Designing a minibinder against a Clostridium MarR family regulator

How can a small protein grip a surface on which greasy and charged groups lie side by side? The site on this target, a MarR family winged helix-turn-helix transcriptional regulator from Clostridium, is mostly helical, with hydrophobic side chains scattered among lysines, acids and exposed backbone. A binder has to cover nonpolar surface while compensating any polar group it takes out of water.

Target sequence: MCYSGGCAEKLISLFKSIQGCLKSISQEFELTVPEMMIMLELYENKTMSLNELSEKIEFPKSSVSRIVDGLVNREYVSRKIPAENRRMVNLSISTKCLKCIDVAGINDRFDDVVVGGLEPEKAERMISGLEELSSILNKDRK

Starting binder, 67 residues: SERLRRIKRRLREEAERNLPPLAVDLIQSSLDLYVDDDVDQPFDEAGLRFFYNSTVRTYRAFAALAA

Backbone model:
Amino acid sequence: MCYSGGCAEKLISLFKSIQGCLKSISQEFELTVPEMMIMLELYENKTMSLNELSEKIEFPKSSVSRIVDGLVNREYVSRKIPAENRRMVNLSISTKCLKCIDVAGINDRFDDVVVGGLEPEKAERMISGLEELSSILNKDRK
Amino acid sequence: SERLRRIKRRLREEAERNLPPLAVDLIQSSLDLYVDDDVDQPFDEAGLRFFYNSTVRTYRAFAALAA
């Protein structure tokens, strides 16, 4: 029973294990963890404003803006300003990057690490447990 | 980069003065996750402090579950 003072230690250990996984996968794709998170969001959503991106990944807008500047300079991300609204800046994965980096493959690596090799029923139970834990933890963040 | 390493060291020292060892370890792990020592990244001290504060909140949430 983990309530003999072990619950917090187990949650911290799990959190550090997740961090290690993120780092290992990001290194496989030669990205920093923040760069990887940004590119995955842009890949999944096709195009996003800076505000939408910052809110989704829950990083300060100024930090996201600076990381995006770097990705634009490396030609991994494209920045477009619609002619009808010059205050709106749309971000997307650059066409050049889509040919050079397997961004979809990053998600495949996460799936492989987390549920790879598990029977579908066990994978489903594990994901359901993670969703319930996430809900409990998010309730206390507000 | 040497600038980012100095900021991380300063924040760890602050954590060591004010927080339990397990929280200090978690803060170091989180800073190392987001900020590579060998890459010049566009974070400033305010950005790294955001990660520090977020990690402290996470630690406290975990500790509250144990109570």
């Amino acid at each position: 029973m983990c309530y003999s003072g072990g619950c917090a230690e187990k949650l911290i250990s799990l959190f550090k294990s997740i961090q290690g996984c993120l780092k290992s996968i990001s290194q496989e794709f030669e990205l920093t963890v923040p760069e990887m998170m940004i590119m995955l969001e842009l890949y999944e959503n096709k195009t996003m404003s800076l505000n939408e991106l910052s809110e989704k990944i829950e990083f300060p807008k100024s930090s996201v803006s600076r990381i995006v500047d770097g990705l634009v300079n490396r030609e991994y991300v494209s920045r477009k300003i619609p002619a009808e609204n010059r205050r709106m800046v749309n971000l997307s994965i650059s066409t050049k990057c889509l040919k050079c980096i397997d961004v979809a493959g990053i998600n495949d690596r996460f799936d492989d690490v987390v549920v790879g090799g598990l029977e579908p029923e066990k994978a489903e139970r594990m994901i359901s447990g993670l969703e319930e834990l996430s809900s409990i933890l998010n309730k206390d963040r507000k | 980069s040497e600038r980012l390493r100095r900021i991380k060291r300063r924040l760890r020292e602050e954590a060591e003065r004010n927080l339990p060892p397990l929280a200090v370890d978690l803060i170091q792990s989180s800073l190392d996750l987001y900020v590579d020592d060998d890459v010049d990244q566009p974070f400033d001290e305010a950005g790294l402090r955001f990660f520090y504060n977020s990690t402290v909140r996470t630690y406290r949430a975990f500790a509250a579950l144990a109570a």

All structures and outcomes here are computed, so every change in binding is a prediction, not a measurement. Each step makes one or two substitutions in the template, the best binder up to that point, and is judged against it.

1. Problem: What does F43->Y/L65->R do, changing the binder's loop and helix 3 together? Solution: Predicted binding is about the same, so the template stays. F43 lies against target S63 and I67, while Y43 keeps only I67. L65 merely grazes target L11 and L137, whereas R65 forms a salt bridge with target D140. A loss and a gain may cancel, or neither may matter much.

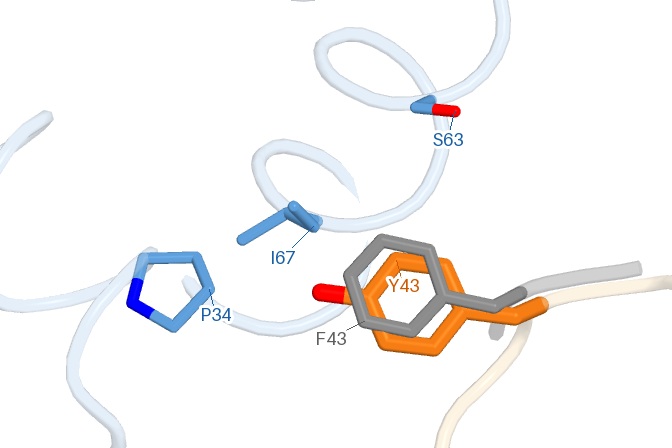
F43->Y near target P34, S63 and I67, with the old side chain gray, the new one orange and target residues blue. Each close-up shows one of several predicted models, with close polar atoms joined by dashes; the description keeps to bonds found in a majority of the models.

2. Problem: What follows from A66->G, near the end of helix 3? Solution: The modelled interaction is essentially unchanged, and A66 stays. Its methyl group rests on target A8, which glycine hardly reaches. This small contact seems to contribute little.

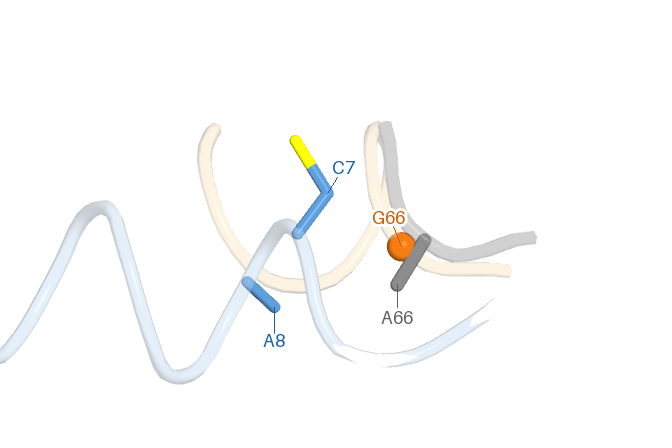
A66->G beside target C7 and A8.

3. Problem: How does the binder fare with S54->R in helix 3? Solution: The modelled interaction gets stronger. Serine has no steady partner, but arginine donates a hydrogen bond to the backbone of target E58. Its length probably brings a donor within reach of that loop. Although binder A66 loses touch with target A8, R54 enters the template.

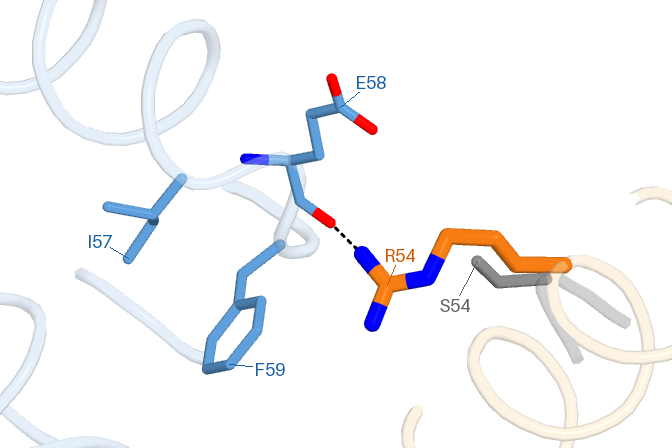
S54->R with target I57, E58 and F59.

4. Problem: What happens with F51->D, also in helix 3? Solution: Predicted binding is weaker, so F51 remains. Its ring sits against target F59, whereas aspartate, short and charged, finds no lasting contact. Helix 2 suffers too: binder D25 loses its salt bridge to target K16, and binder L33 and Y34 lose target L22 and V33, respectively. The ring may help seat the wider interface.

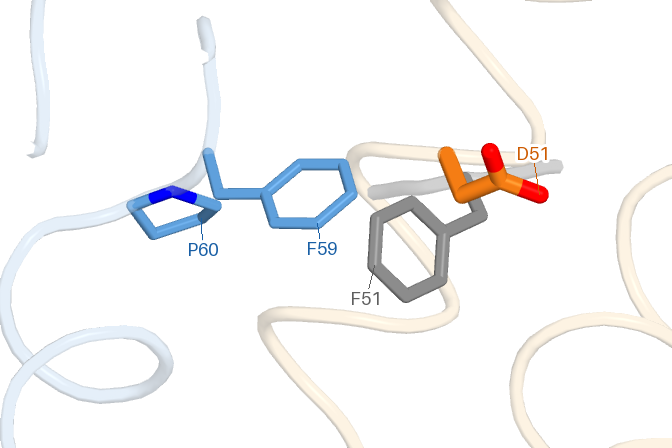
F51->D next to target F59 and P60.

5. Problem: And F50->R, one position earlier? Solution: This gives weaker predicted binding and is set aside. F50 covers target E58, F59 and P60. With arginine the binder cannot be placed reliably, so its new contacts are unknown. A flexible, charged chain may be a poor replacement for a ring against this loop.

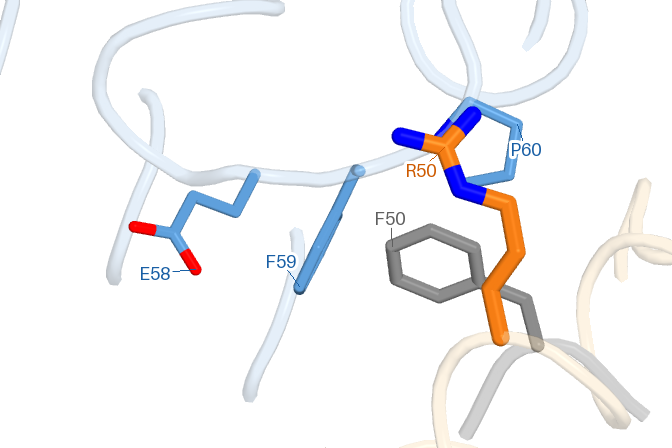
F50->R facing target E58, F59 and P60.

6. Problem: What is the effect of L26->E in helix 2? Solution: The modelled interaction gets much weaker, and leucine is retained. L26 nestles against target I12 and F15, while the glutamate variant has no dependable bound arrangement. Pressing a carboxylate onto these hydrophobic residues would strip away its water, a likely cost even with target K16 nearby.

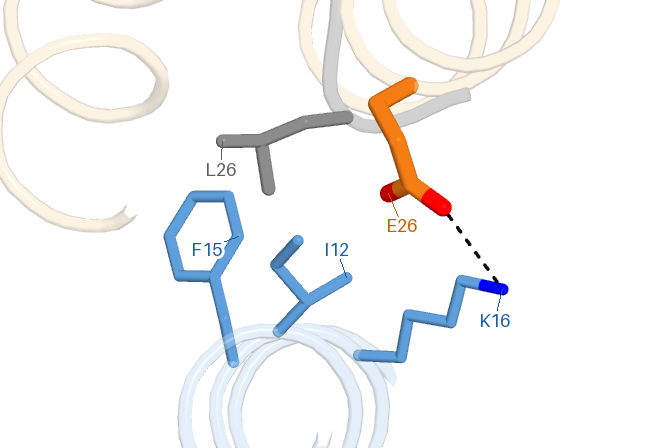
L26->E among target I12, F15 and K16.

7. Problem: What comes of S30->P/Y34->L, both in helix 2? Solution: Predicted binding is far weaker, and neither substitution is kept. In the template, S30 brushes target Q19 and Y34 spreads over target V33, P34 and F59. The variant's placement is uncertain. Proline can disrupt a helix and leucine covers less surface than tyrosine, but their effects cannot be separated here.

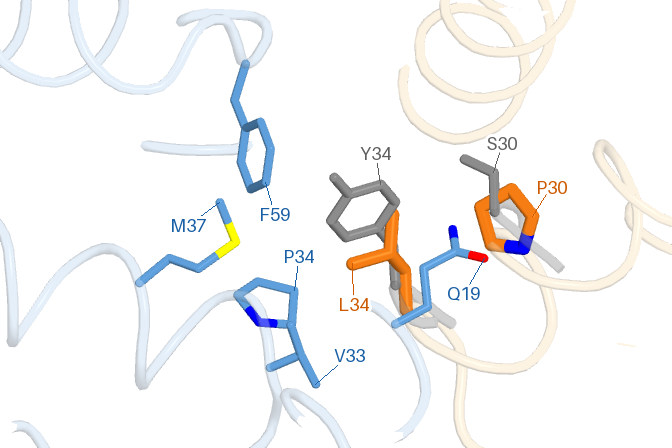
S30->P/Y34->L with target Q19, V33, P34, M37 and F59.

8. Problem: How does R54->T in helix 3 compare with the template? Solution: Binding is predicted to be weaker, so R54 stays. Arginine bonds to the backbone of target E58, but with threonine the position of the binder is in doubt. Like the original serine, threonine is probably too short to span the gap.

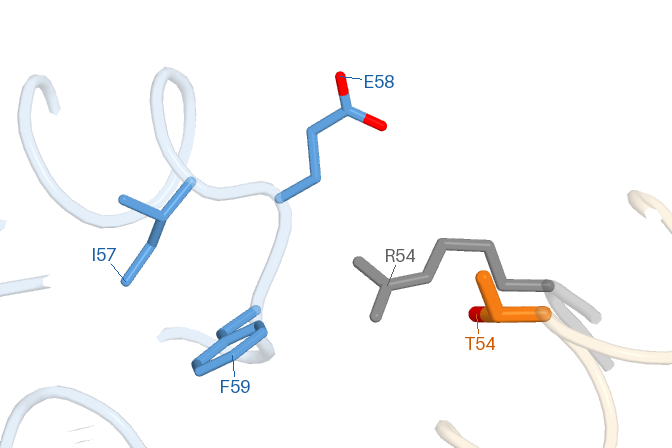
R54->T near target I57, E58 and F59.

9. Problem: What does D25->L in helix 2 bring? Solution: The modelled interaction gets weaker, and D25 is kept. Aspartate pairs with target K16, while leucine makes no consistent contact, and binder Y59 also comes away from target I12. Added hydrophobicity apparently offers little where the available partner is a charge.

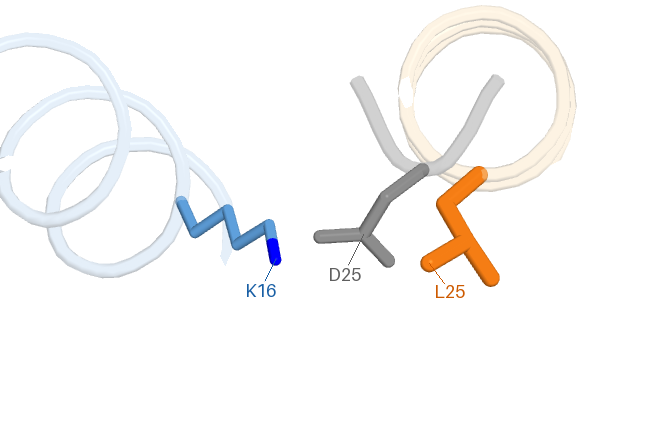
D25->L opposite target K16.

10. Problem: What about F51->A in helix 3? Solution: Weaker predicted binding leaves the template as it is. Alanine gives up the contact with target F59. Elsewhere the binder gains contacts with target F15, K23 and R66, while binder L33, Y34 and F43 lose target L22, V33 and S63, respectively. Since both alanine and aspartate fall short, the missing ring is a likelier cause than charge alone.

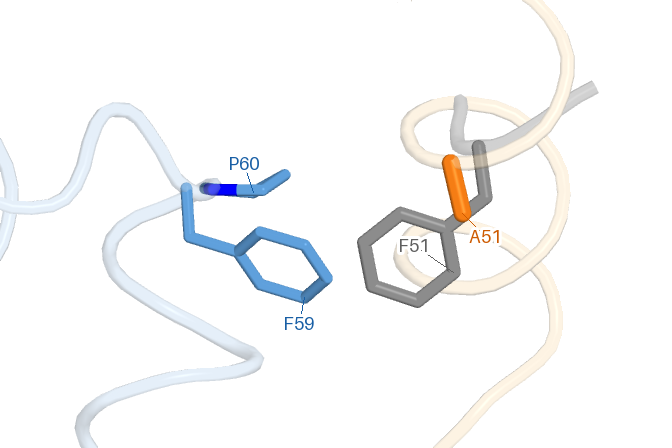
F51->A beside target F59 and P60.

11. Problem: How does the interface respond to L33->F in helix 2? Solution: Predicted binding is stronger, and F33 joins the template. Leucine meets target Q19, L22 and V33; phenylalanine keeps these and extends to target K23, plausibly filling the space more completely. Binder L22, S29 and A66 pick up target E9, K16 and A8, respectively, although binder Y34 loses target V33 and P34.

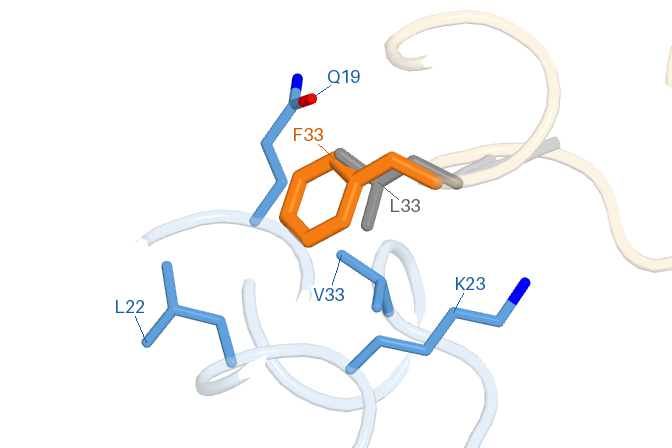
L33->F among target Q19, L22, K23 and V33.

12. Problem: What results from F50->H in helix 3? Solution: The modelled interaction holds about level, so F50 stays. Phenylalanine lies across target E58, F59 and P60. Histidine keeps P60 and trades the other contacts for a hydrogen bond to the E58 backbone. Set beside the arginine result, this suggests that a flat ring suits the position, even a polar one.

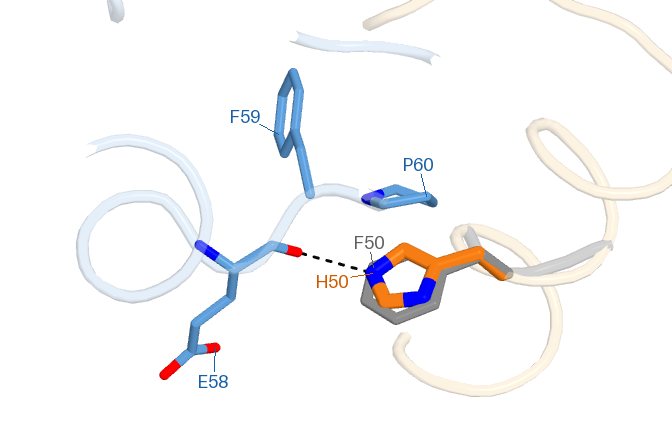
F50->H against target E58, F59 and P60.

13. Problem: Where does F33->N in helix 2 lead? Solution: Predicted binding becomes much weaker, and the template keeps F33. Asparagine still touches target Q19 and K23 but loses the hydrophobic L22 and V33. New contacts elsewhere, with target F15, K16 and V33, do not compensate. The order of phenylalanine, then leucine, then asparagine points to a need for nonpolar bulk.

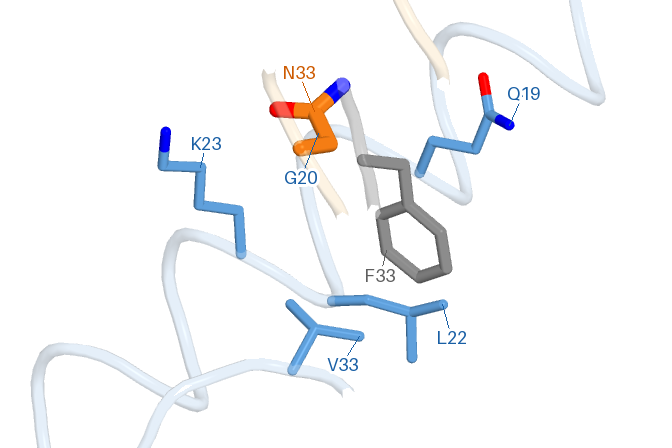
F33->N with target Q19, G20, L22, K23 and V33.

14. Problem: What does F43->K do in the binder's loop? Solution: The modelled interaction gets far weaker, so F43 remains. The ring contacts target P34, S63 and I67, whereas lysine settles on nothing. Binder Q41, F51 and R54 gain contacts, but helix 2 loses its hydrogen bonds to target Q19 and K23 and the contact between binder F33 and target L22. Tyrosine was tolerated in the paired change of step 1, so an aromatic ring probably anchors this loop.

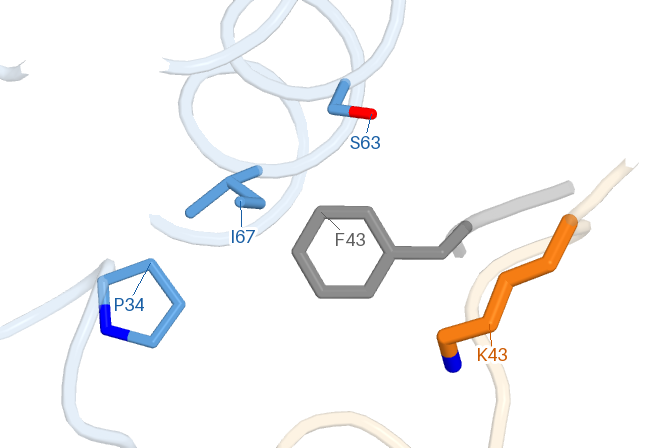
F43->K near target P34, S63 and I67.

15. Problem: What is the outcome of R54->W in helix 3? Solution: Predicted binding is weaker, and arginine stays. Tryptophan leans on target F15 instead of bonding to the backbone of target E58. The new hydrophobic contact appears not to repay the lost polar one.

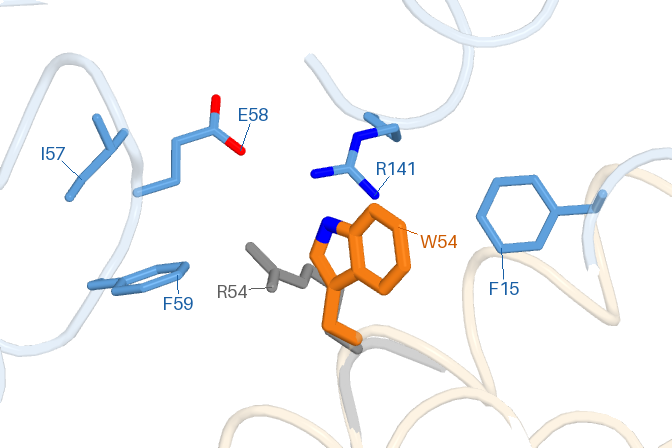
R54->W with target F15, I57, E58, F59 and R141.

16. Problem: What follows from S30->T/G47->V, in helices 2 and 3? Solution: The modelled interaction gets stronger, and both substitutions pass into the template. T30 preserves serine's hydrogen bond to target Q19, and V47 rests against target S63, which glycine only skims. Binder Y34 and V39 gain target V33 and T32, respectively, while binder F33, F43 and F50 lose target K23, S63 and E58. The added nonpolar volume may tighten the fit, but neither substitution can be credited alone.

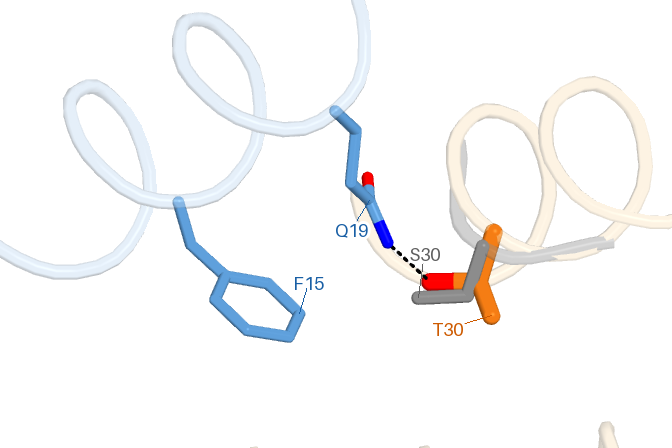
S30->T beside target F15 and Q19.

17. Problem: How does R54->Y in helix 3 turn out? Solution: Binding is predicted to be weaker, leaving R54 in place. Tyrosine makes only glancing contact with target E58 and lacks the backbone hydrogen bond. With serine, threonine and tryptophan also behind arginine, neither a hydroxyl nor bulk seems to replace a long, flexible donor.

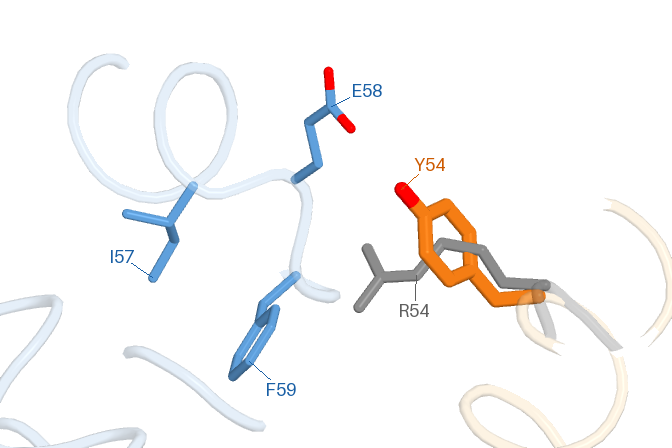
R54->Y near target I57, E58 and F59.

18. Problem: What happens with F51->Y in helix 3? Solution: Predicted binding is much weaker, and F51 is retained. Phenylalanine sits firmly on target F59, but tyrosine scarcely meets it or target S63. In the loop, binder P42 loses target I67 and binder F43 loses target P34. The hydroxyl may be hard to accommodate, though the contacts do not explain why the penalty is so large.

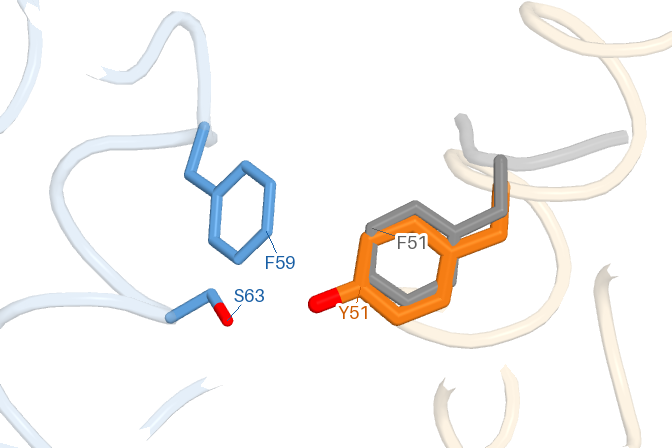
F51->Y next to target F59 and S63.

The best design overall comes from step 16 and carries S30->T/L33->F/G47->V/S54->R. Its interface is modelled with confidence, and its predicted binding is much stronger than that of the starting binder.

Final binder: SERLRRIKRRLREEAERNLPPLAVDLIQSTLDFYVDDDVDQPFDEAVLRFFYNRTVRTYRAFAALAA

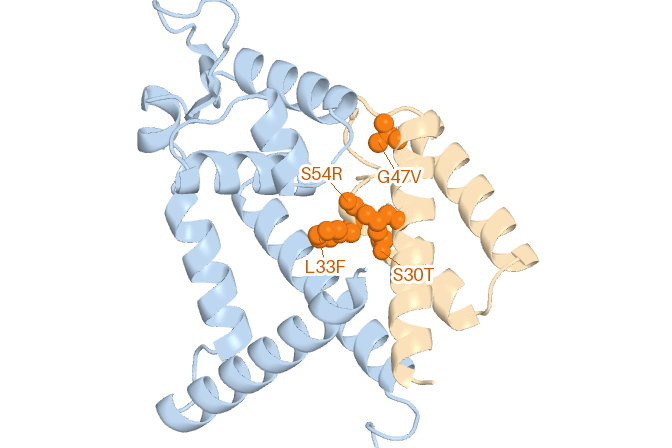
The whole final complex, with the target pale blue, the binder pale orange and the side chains that differ from the start as orange spheres.

The predictions favor a binder with well-fitted hydrophobic side chains along helix 2, the loop and helix 3. These are leucine at 26 against target I12 and F15, phenylalanine at 33 against target L22 and V33, an aromatic ring at 43 against target P34 and I67, and phenylalanine at 51 against target F59. Position 50 suits a ring over target P60, either phenylalanine or histidine. Binder F62 also covers target L11, I12, F15 and L137, but is untested, and Y34 is tested only in a pair.

Among polar groups, the predictions favor arginine at 54 to reach the backbone of target E58. They also prefer aspartate to leucine at 25, although its salt bridge to target K16 is not a steady feature of the final model. Threonine at 30, bonded to target Q19, and valine at 47, against target S63, are favored as a pair. Positions 65 and 66 look more permissive.

The changes to avoid, by these predictions, are charges in place of the hydrophobic residues at 26, 43, 50 and 51, a small polar residue at 33, short or aromatic residues at 54, and proline at 30 combined with leucine at 34. Position 51 appears especially exacting, disfavoring both removal of its ring and the addition of a hydroxyl to it.